Biochemist: This site asks for several things at once: a glycine-containing loop with little side chain to grip, greasy patches beside it, and charges of both signs around the edge. A binder must fill the first two without leaving a charge facing its like. The target is an OmpA-domain outer membrane protein from Polyangiaceae; domains of this family typically hold on to peptidoglycan. The binder is a small helical protein of 66 residues.
Target: MAVQPAAPAEAVIEGDRIKIARPIFYDLDKDEIRPESFSVLDAVANILRTHPEITALTVEGHTDNQGSVEHNIKLSERRANAVVRYLVQRGVATPMTAPGYGAGAPLCFTNDEGCRAMNRRVEFRIKSK
Starting binder: MSLKEAIEEFEKLSPEKQKKIAKWVYLQLFGGAENAEELAEIFRSMSHEERAVAHKLMKAIYKALQ

Structure prediction before any mutation:
């Protein structure tokens, strides 16, 4: 029998990162992860549990350019920490850090909500043996 | 981390790495929307080590200003 196509993965290892299929959502100015993001985070957790060659994870927090620089640094760090706490609750033992870079690493440069939404993100950087 | 400790970590890096991080920090503190592409380009060029030092510096600067 031919192998059926797999459902699209919600998270995949790609070089030195774990690429996620959808962004992690939070409420405005909050660090509480919205429930629609749990399945993507569970996929990240599964990768980390099943790939012991991954020796460290950096959860990189980012904001859009609204608000002060200080606020955005703090908010992005709190959001990255929320992801780390979720992953720990899901059984991840990988050493993790959670830096917040505020608006210092934008993906998108236009002044519209679609662009700002792309910049409000968390990225997963891995170190492997 | 104190500002002194963050600066000490920064000073251990090569001059090339120091210049890259310093520019990123400067544009974060003093730049505007017109610098967004330059910020992104610098960040992409930074190694994990450089990003960690840049993060620690930004946090330490704001802690010292409070």
């Amino acid at each position: 029998m031919a192998v059926q196509p797999a459902a699209p993965a919600e998270a995949v290892i790609e070089g030195d990162r774990i690429k996620i299929a959808r962004p992690i959502f939070y409420d405005l100015d909050k660090d509480e992860i919205r429930p629609e993001s749990f399945s993507v985070l569970d996929a990240v957790a599964n990768i980390l549990r099943t790939h012991p060659e991954i020796t460290a994870l950096t959860v990189e927090g980012h904001t859009d350019n609204q608000g002060s620089v200080e606020h955005n640094i703090k908010l992005s760090e709190r959001r990255a920490n929320a992801v780390v706490r979720y992953l720990v609750q899901r059984g991840v033992a990988t050493p993790m850090t959670a830096p917040g870079y505020g608006a210092g690493a934008p993906l998108c440069f236009t002044n519209d909500e679609g662009c700002r939404a792309m910049n409000r993100r968390v990225e997963f950087r891995i170190k492997s043996k | 981390m104190s500002l002194k400790e963050a600066i000490e970590e920064f000073e251990k890096l090569s001059p090339e790495k120091q210049k890259k991080i310093a520019k990123w920090v400067y544009l974060q503190l003093f730049g505007g929307a017109e610098n967004a592409e330059e910020l992104a380009e610098i960040f992409r060029s930074m190694s994990h080590e450089e990003r960690a030092v840049a993060h620690k510096l930004m946090k330490a600067i704001y802690k010292a200003l409070q």

Structural biologist: One caution first: the structures here, and every verdict on binding, are computed, not measured. The starting binder is the baseline until a candidate is predicted to beat it.

Biochemist: Take E37R, R51K and A52F together. In the baseline, binder Glu37 on helix 3 packs against target Phe109. On helix 4, binder Arg51 forms a salt bridge with target Glu60 and lies against target Tyr101, while binder Ala52 only grazes that tyrosine. What happens?

Structural biologist: The combination is predicted to be strongly damaging, so the baseline stands. The model no longer settles on a placement, leaving no new contacts to read. R51K keeps the positive charge, so charge loss there can't be the explanation, and the three mutations can't be separated.

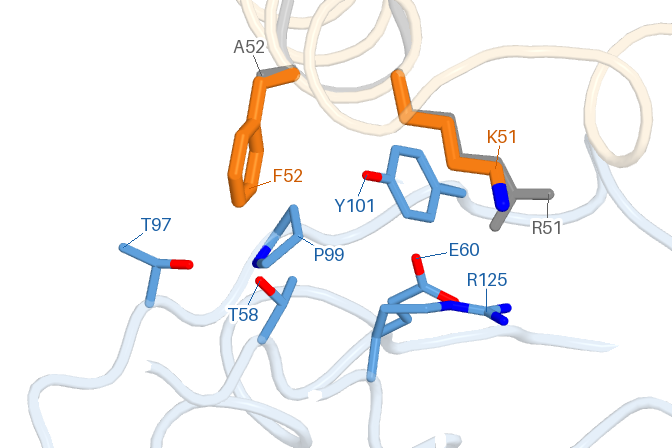
R51K and A52F laid onto the earlier design's pose, old side chains gray, new ones orange, and target residues including Glu60, Tyr101 and Arg125 blue. Dashes in these pictures mark polar contacts in a single prediction; the discussion ignores those that don't recur across predictions.

Biochemist: Now W24T alone. Binder Trp24, on helix 2, packs on target Tyr101 and Gly104, and its side chain hydrogen-bonds to the backbone of Gly104.

Structural biologist: This is expected to reduce affinity greatly, and the baseline is unchanged. No dependable pose remains. Threonine is much smaller and has no aromatic ring, so it probably can't replace the surface that tryptophan offers the loop.

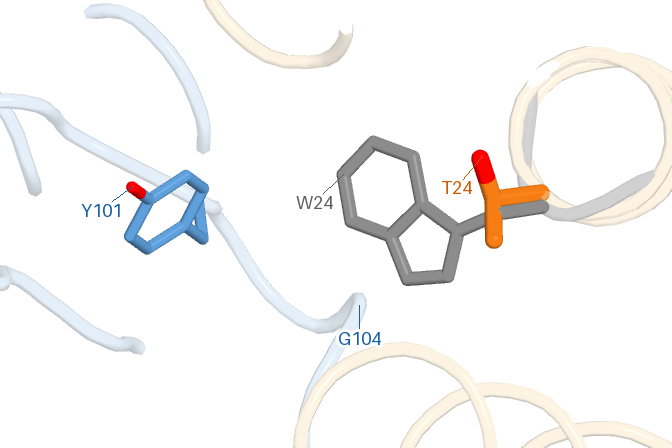
W24T laid onto the earlier design's pose, with target Tyr101 and Gly104.

Biochemist: And F43L? Binder Phe43, on helix 3, packs on target His62, Tyr101 and Ala105. Leucine is still greasy.

Structural biologist: Greasy isn't enough, it seems: the mutation is predicted to be severely damaging, and we keep the baseline. The binding mode becomes uncertain. The likely loss is the flat aromatic ring, which leucine lacks.

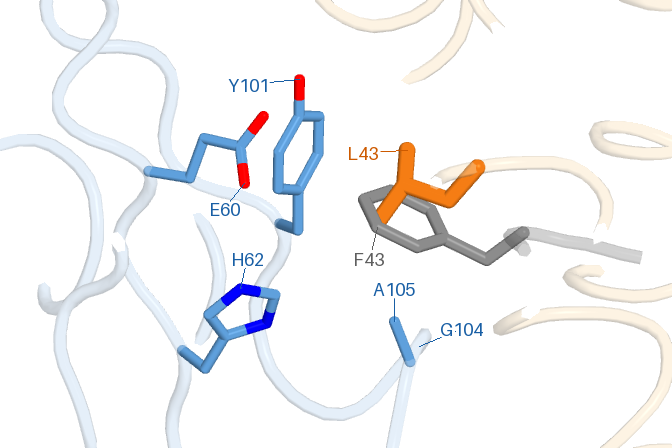
F43L, with target His62, Tyr101 and Ala105 among the residues drawn.

Biochemist: Next, Q28W, F43V and H55L. Binder Gln28, on helix 2, hydrogen-bonds to the backbone of target Tyr101 and packs on Gly104. Phe43 is as before. Binder His55, on helix 4, packs on target Pro99, Gly100 and Tyr101 and hydrogen-bonds to the backbone of Gly100.

Structural biologist: Affinity is expected to fall sharply, so nothing is carried forward. The model gives no trustworthy arrangement. F43V again removes the ring at position 43, a plausible contributor, but Q28W and H55L can't be judged from this candidate.

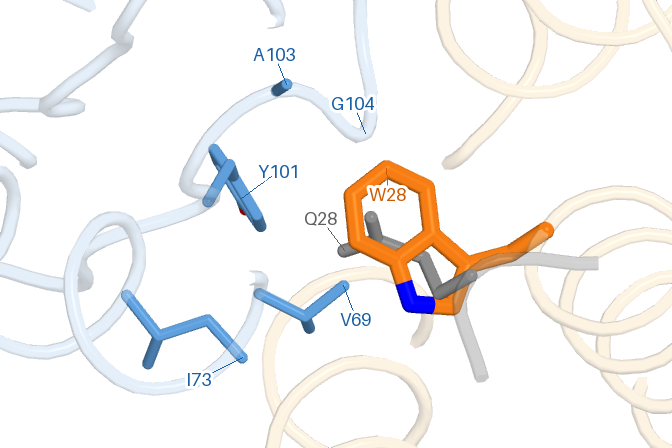
Q28W, with target Tyr101, Ala103 and Gly104 among the residues drawn.

Biochemist: What about A36Q? Binder Ala36, on helix 3, makes only slight contact with target Pro106 and Phe109.

Structural biologist: It is predicted to be tolerated, with no real gain, and the baseline stays. Gln36 now packs on target Pro106, its longer side chain probably allowing the reach. Elsewhere, binder Gln66 loses its hydrogen bond to target Glu70.

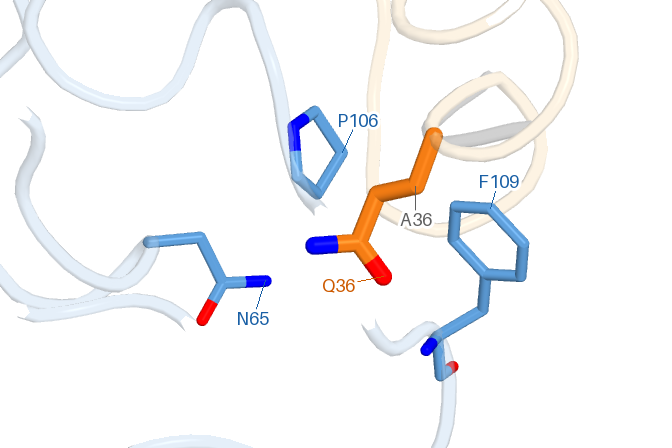
A36Q, with target Asn65, Pro106 and Phe109.

Biochemist: Try A40V, F43L and K59A. Binder Ala40, on helix 3, packs on target Pro106 and Phe109. Phe43 sits beside Tyr101, and binder Lys59, on helix 4, packs on target Glu77 and forms a salt bridge with it.

Structural biologist: The trio is predicted to be highly damaging; the baseline holds. There is no reliable pose. F43L was already damaging alone, so it may account for much of this, while the effects of A40V and K59A remain hidden.

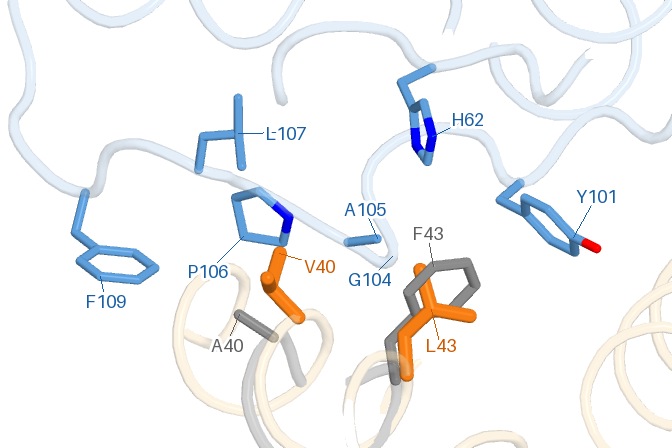
F43L and A40V laid onto the earlier design's pose, with target Tyr101, Ala105, Pro106 and Phe109 among the residues drawn.

Biochemist: L39E, then. Binder Leu39, on helix 3, packs on target Gly104.

Structural biologist: A large drop in affinity is expected, and the baseline remains. Here the model does offer contacts: Glu39 merely skims target Ala103 and Gly104. Gln28 shifts from packing on Gly104 to hydrogen-bonding its backbone, and binder Tyr62 gains packing on target Ile73, but neither seems to compensate. A charged side chain is probably a poor substitute for a greasy one here.

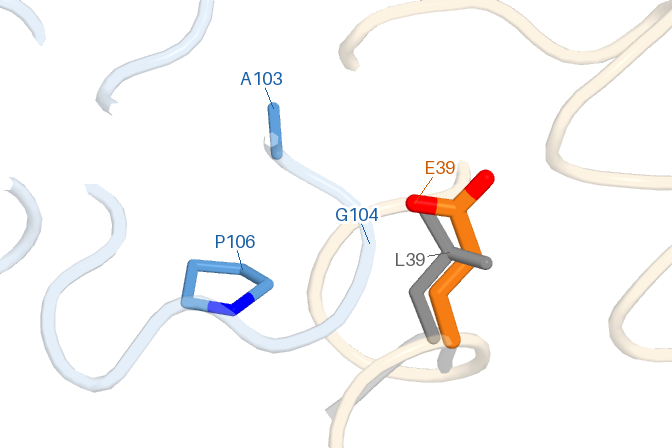
L39E, with target Ala103, Gly104 and Pro106.

Biochemist: Consider Q28R, L39I and K59Q. In the baseline, Gln28 and Leu39 meet the loop around target Gly104, and Lys59 pairs with target Glu77.

Structural biologist: Together they are predicted to be very damaging, so the baseline is kept. The binder also sits differently: Arg28 hydrogen-bonds to the backbone of target Ala103 and packs on Pro106, Ile39 packs on Phe109, and Gln59 packs on Val69. Neutral glutamine can't keep the salt bridge to Glu77, which may matter, but the shifted pose blurs individual effects.

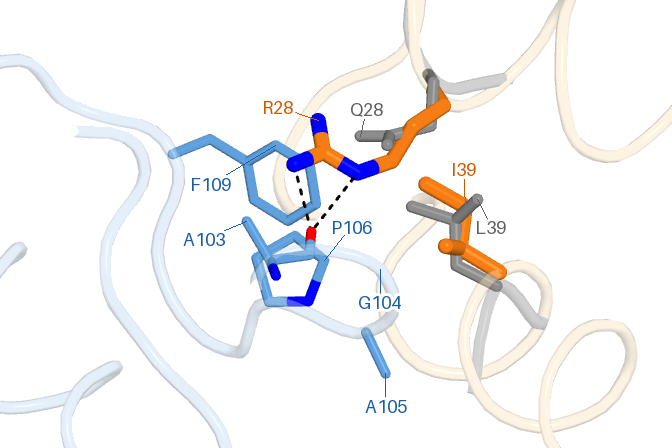
Q28R and L39I, with the old binder laid onto the new pose and target Ala103, Gly104, Pro106 and Phe109 among the residues drawn.

Biochemist: Now W24D, R51E and M58K. Trp24 covers target Tyr101 and Gly104, Arg51 pairs with target Glu60, and binder Met58, on helix 4, packs on target Ile73.

Structural biologist: Expect a drastic loss of affinity; the baseline is untouched. No pose can be relied on. R51E would swap an attraction to Glu60 for a repulsion, a likely problem, though the other two mutations could contribute as well.

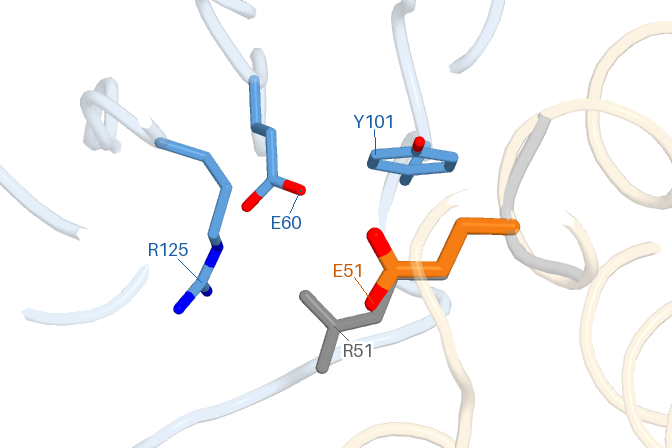
R51E laid onto the earlier design's pose, with target Glu60, Tyr101 and Arg125.

Biochemist: And W24Q, L39G and F43M, which change three residues around target Tyr101 and Gly104?

Structural biologist: Predicted to be profoundly damaging, with the baseline retained. The model finds no convincing placement. Both aromatic rings go and Leu39 loses its side chain, so lost packing is the probable theme, without a way to apportion it.

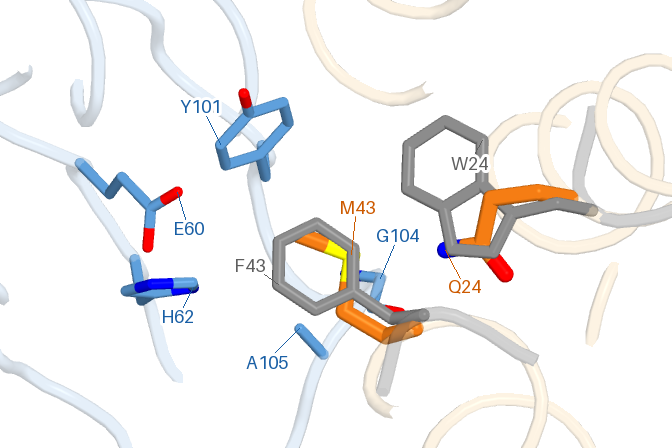
F43M and W24Q laid onto the earlier design's pose, with target His62, Tyr101, Gly104 and Ala105 among the residues drawn.

Biochemist: K59L tests Lys59 by itself, replacing the partner of target Glu77 with a greasy residue.

Structural biologist: That is expected to reduce affinity heavily, so lysine stays in the baseline. Leu59 has only marginal contact with target Ile73 and Glu77. Also gone are His55's packing on Gly100 and Gln66's hydrogen bond to Glu70. The simplest inference is that leucine can't replace lysine's positive charge opposite Glu77.

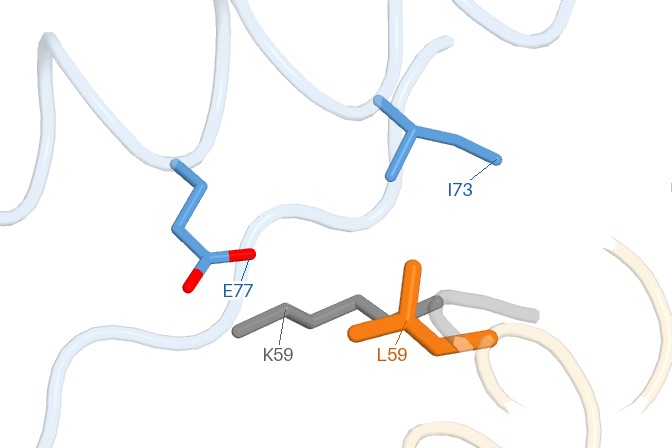
K59L, with target Ile73 and Glu77.

Biochemist: Next come N35A, H48E and H55L. Binder Asn35, on helix 3, has no steady target contact; binder His48, on helix 4, packs on target Thr58; His55 packs on Pro99, Gly100 and Tyr101.

Structural biologist: This combination is predicted to be advantageous, and all three mutations enter the baseline. Glu48 hydrogen-bonds to Thr58 and forms a salt bridge with target Arg125. Leu55 keeps the packing of His55 and adds Ile73. Opposite charges and extra greasy contact plausibly help, but the shares are unknown, and Ala35 still touches nothing steadily.

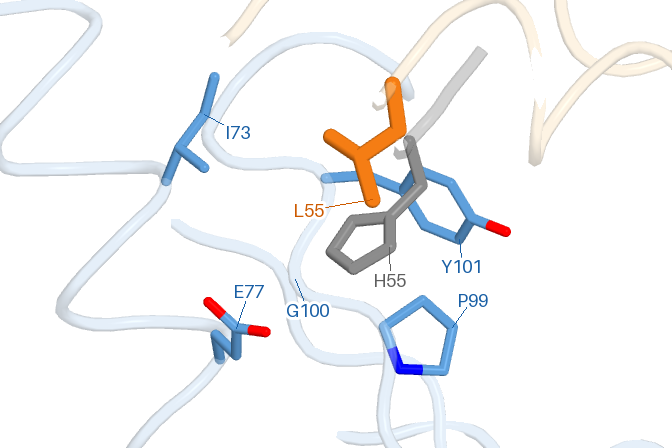
H55L, with target Ile73, Glu77, Pro99, Gly100 and Tyr101.

Biochemist: On that new baseline, L39F, F43V and Y62W. Leu39 packs on target Gly104, Phe43 on Tyr101 and Ala105, and binder Tyr62, on helix 4, on Glu70.

Structural biologist: The set is predicted to be seriously damaging, and the new baseline stays. Its pose is unresolved. Position 43 loses its ring once more, a possible cause, but L39F and Y62W are not tested separately.

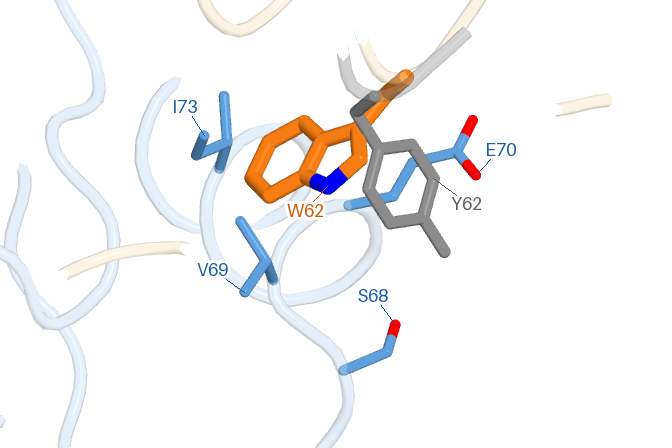
Y62W laid onto the earlier design's pose, with target Ser68, Val69, Glu70 and Ile73.

Biochemist: Then Y62L, alone, at that same spot beside target Glu70?

Structural biologist: This one is expected to enhance affinity, and it joins the baseline. Leu62 packs on target Val69 as well as Glu70, while Met58 loses its packing on Ile73. Leucine's greasy side chain probably suits Val69.

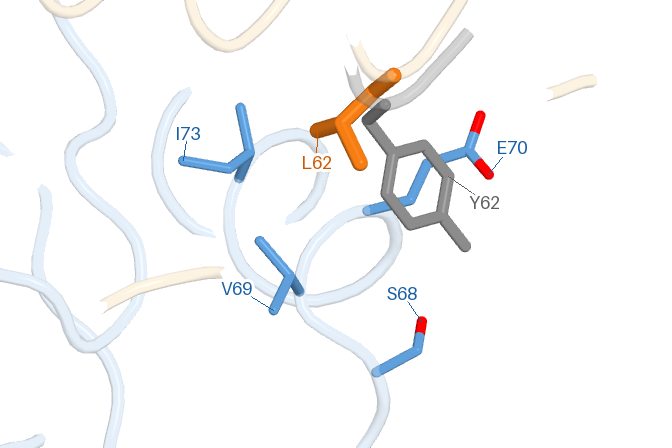
Y62L, with target Ser68, Val69, Glu70 and Ile73.

Biochemist: What of W24S, R51F and L55H? The last restores the original histidine where Leu55 now packs on target Ile73, Pro99, Gly100 and Tyr101. Trp24 still covers the loop, and Arg51 still pairs with Glu60.

Structural biologist: Predicted to be extremely damaging; the baseline is unaltered. The binding pose is lost. W24S gives up the large ring and R51F the charge facing Glu60, so either could be responsible.

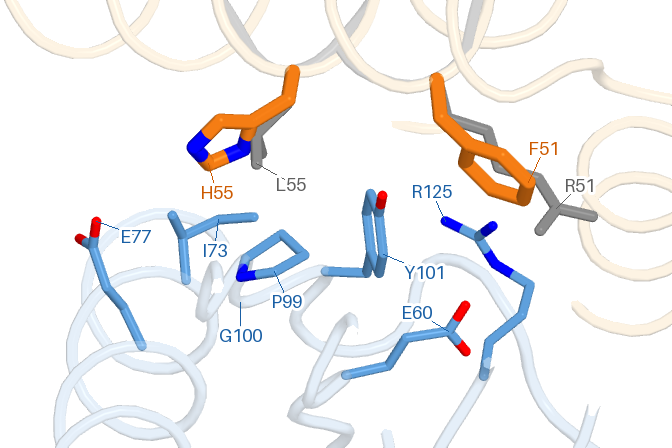
R51F and L55H laid onto the earlier design's pose, with target Glu60, Ile73, Pro99, Tyr101 and Arg125 among the residues drawn.

Biochemist: And L55F, a larger greasy residue at position 55?

Structural biologist: It is predicted to be tolerated, essentially neutral, so Leu55 is kept. Phe55 still packs on target Pro99, Gly100 and Tyr101, but exchanges Ile73 for Glu77. Similar greasy packing may explain the even result.

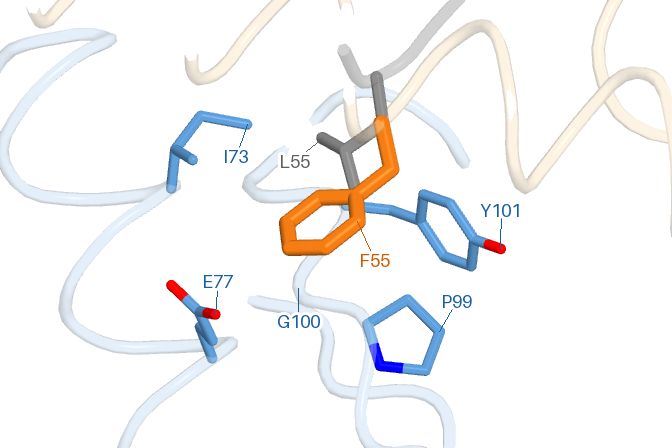
L55F, with target Ile73, Glu77, Pro99, Gly100 and Tyr101.

Biochemist: So which design comes out best?

Structural biologist: The baseline carrying N35A, H48E, H55L and Y62L. It is predicted to be far better than the starting binder, with a confident modelled interface.
Best design: MSLKEAIEEFEKLSPEKQKKIAKWVYLQLFGGAEAAEELAEIFRSMSEEERAVALKLMKAILKALQ

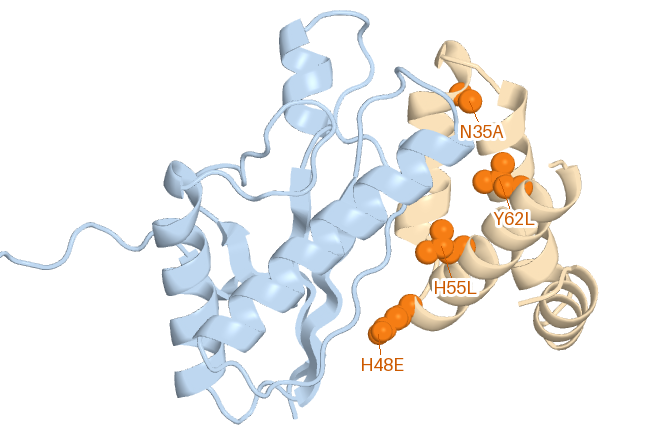
The whole final complex, target pale blue and binder pale orange, with the side chains that differ from the start as orange spheres.

Biochemist: What does this target want from a binder, then?

Structural biologist: The predictions favor large aromatics at two binder positions: Trp24 against target Tyr101 and Gly104, and Phe43 against Tyr101 and Ala105. The single mutations W24T and F43L were each damaging. Leu39 should stay greasy rather than acidic, though Ile and Phe there were seen only in failed combinations.

Biochemist: And the charges?

Structural biologist: Keep Lys59 opposite target Glu77. Arg51 facing Glu60 looks worth keeping, but its replacements were never tested alone. Glu48 suits target Arg125 in the model, though it arrived with two other mutations. Leucine is favored at position 62, beside Val69. At 55, leucine and phenylalanine look equivalent, and leucine's advantage over histidine isn't isolated. Position 36 accepts glutamine without benefit. Above all, avoid shrinking the two aromatics or removing the charge at Lys59.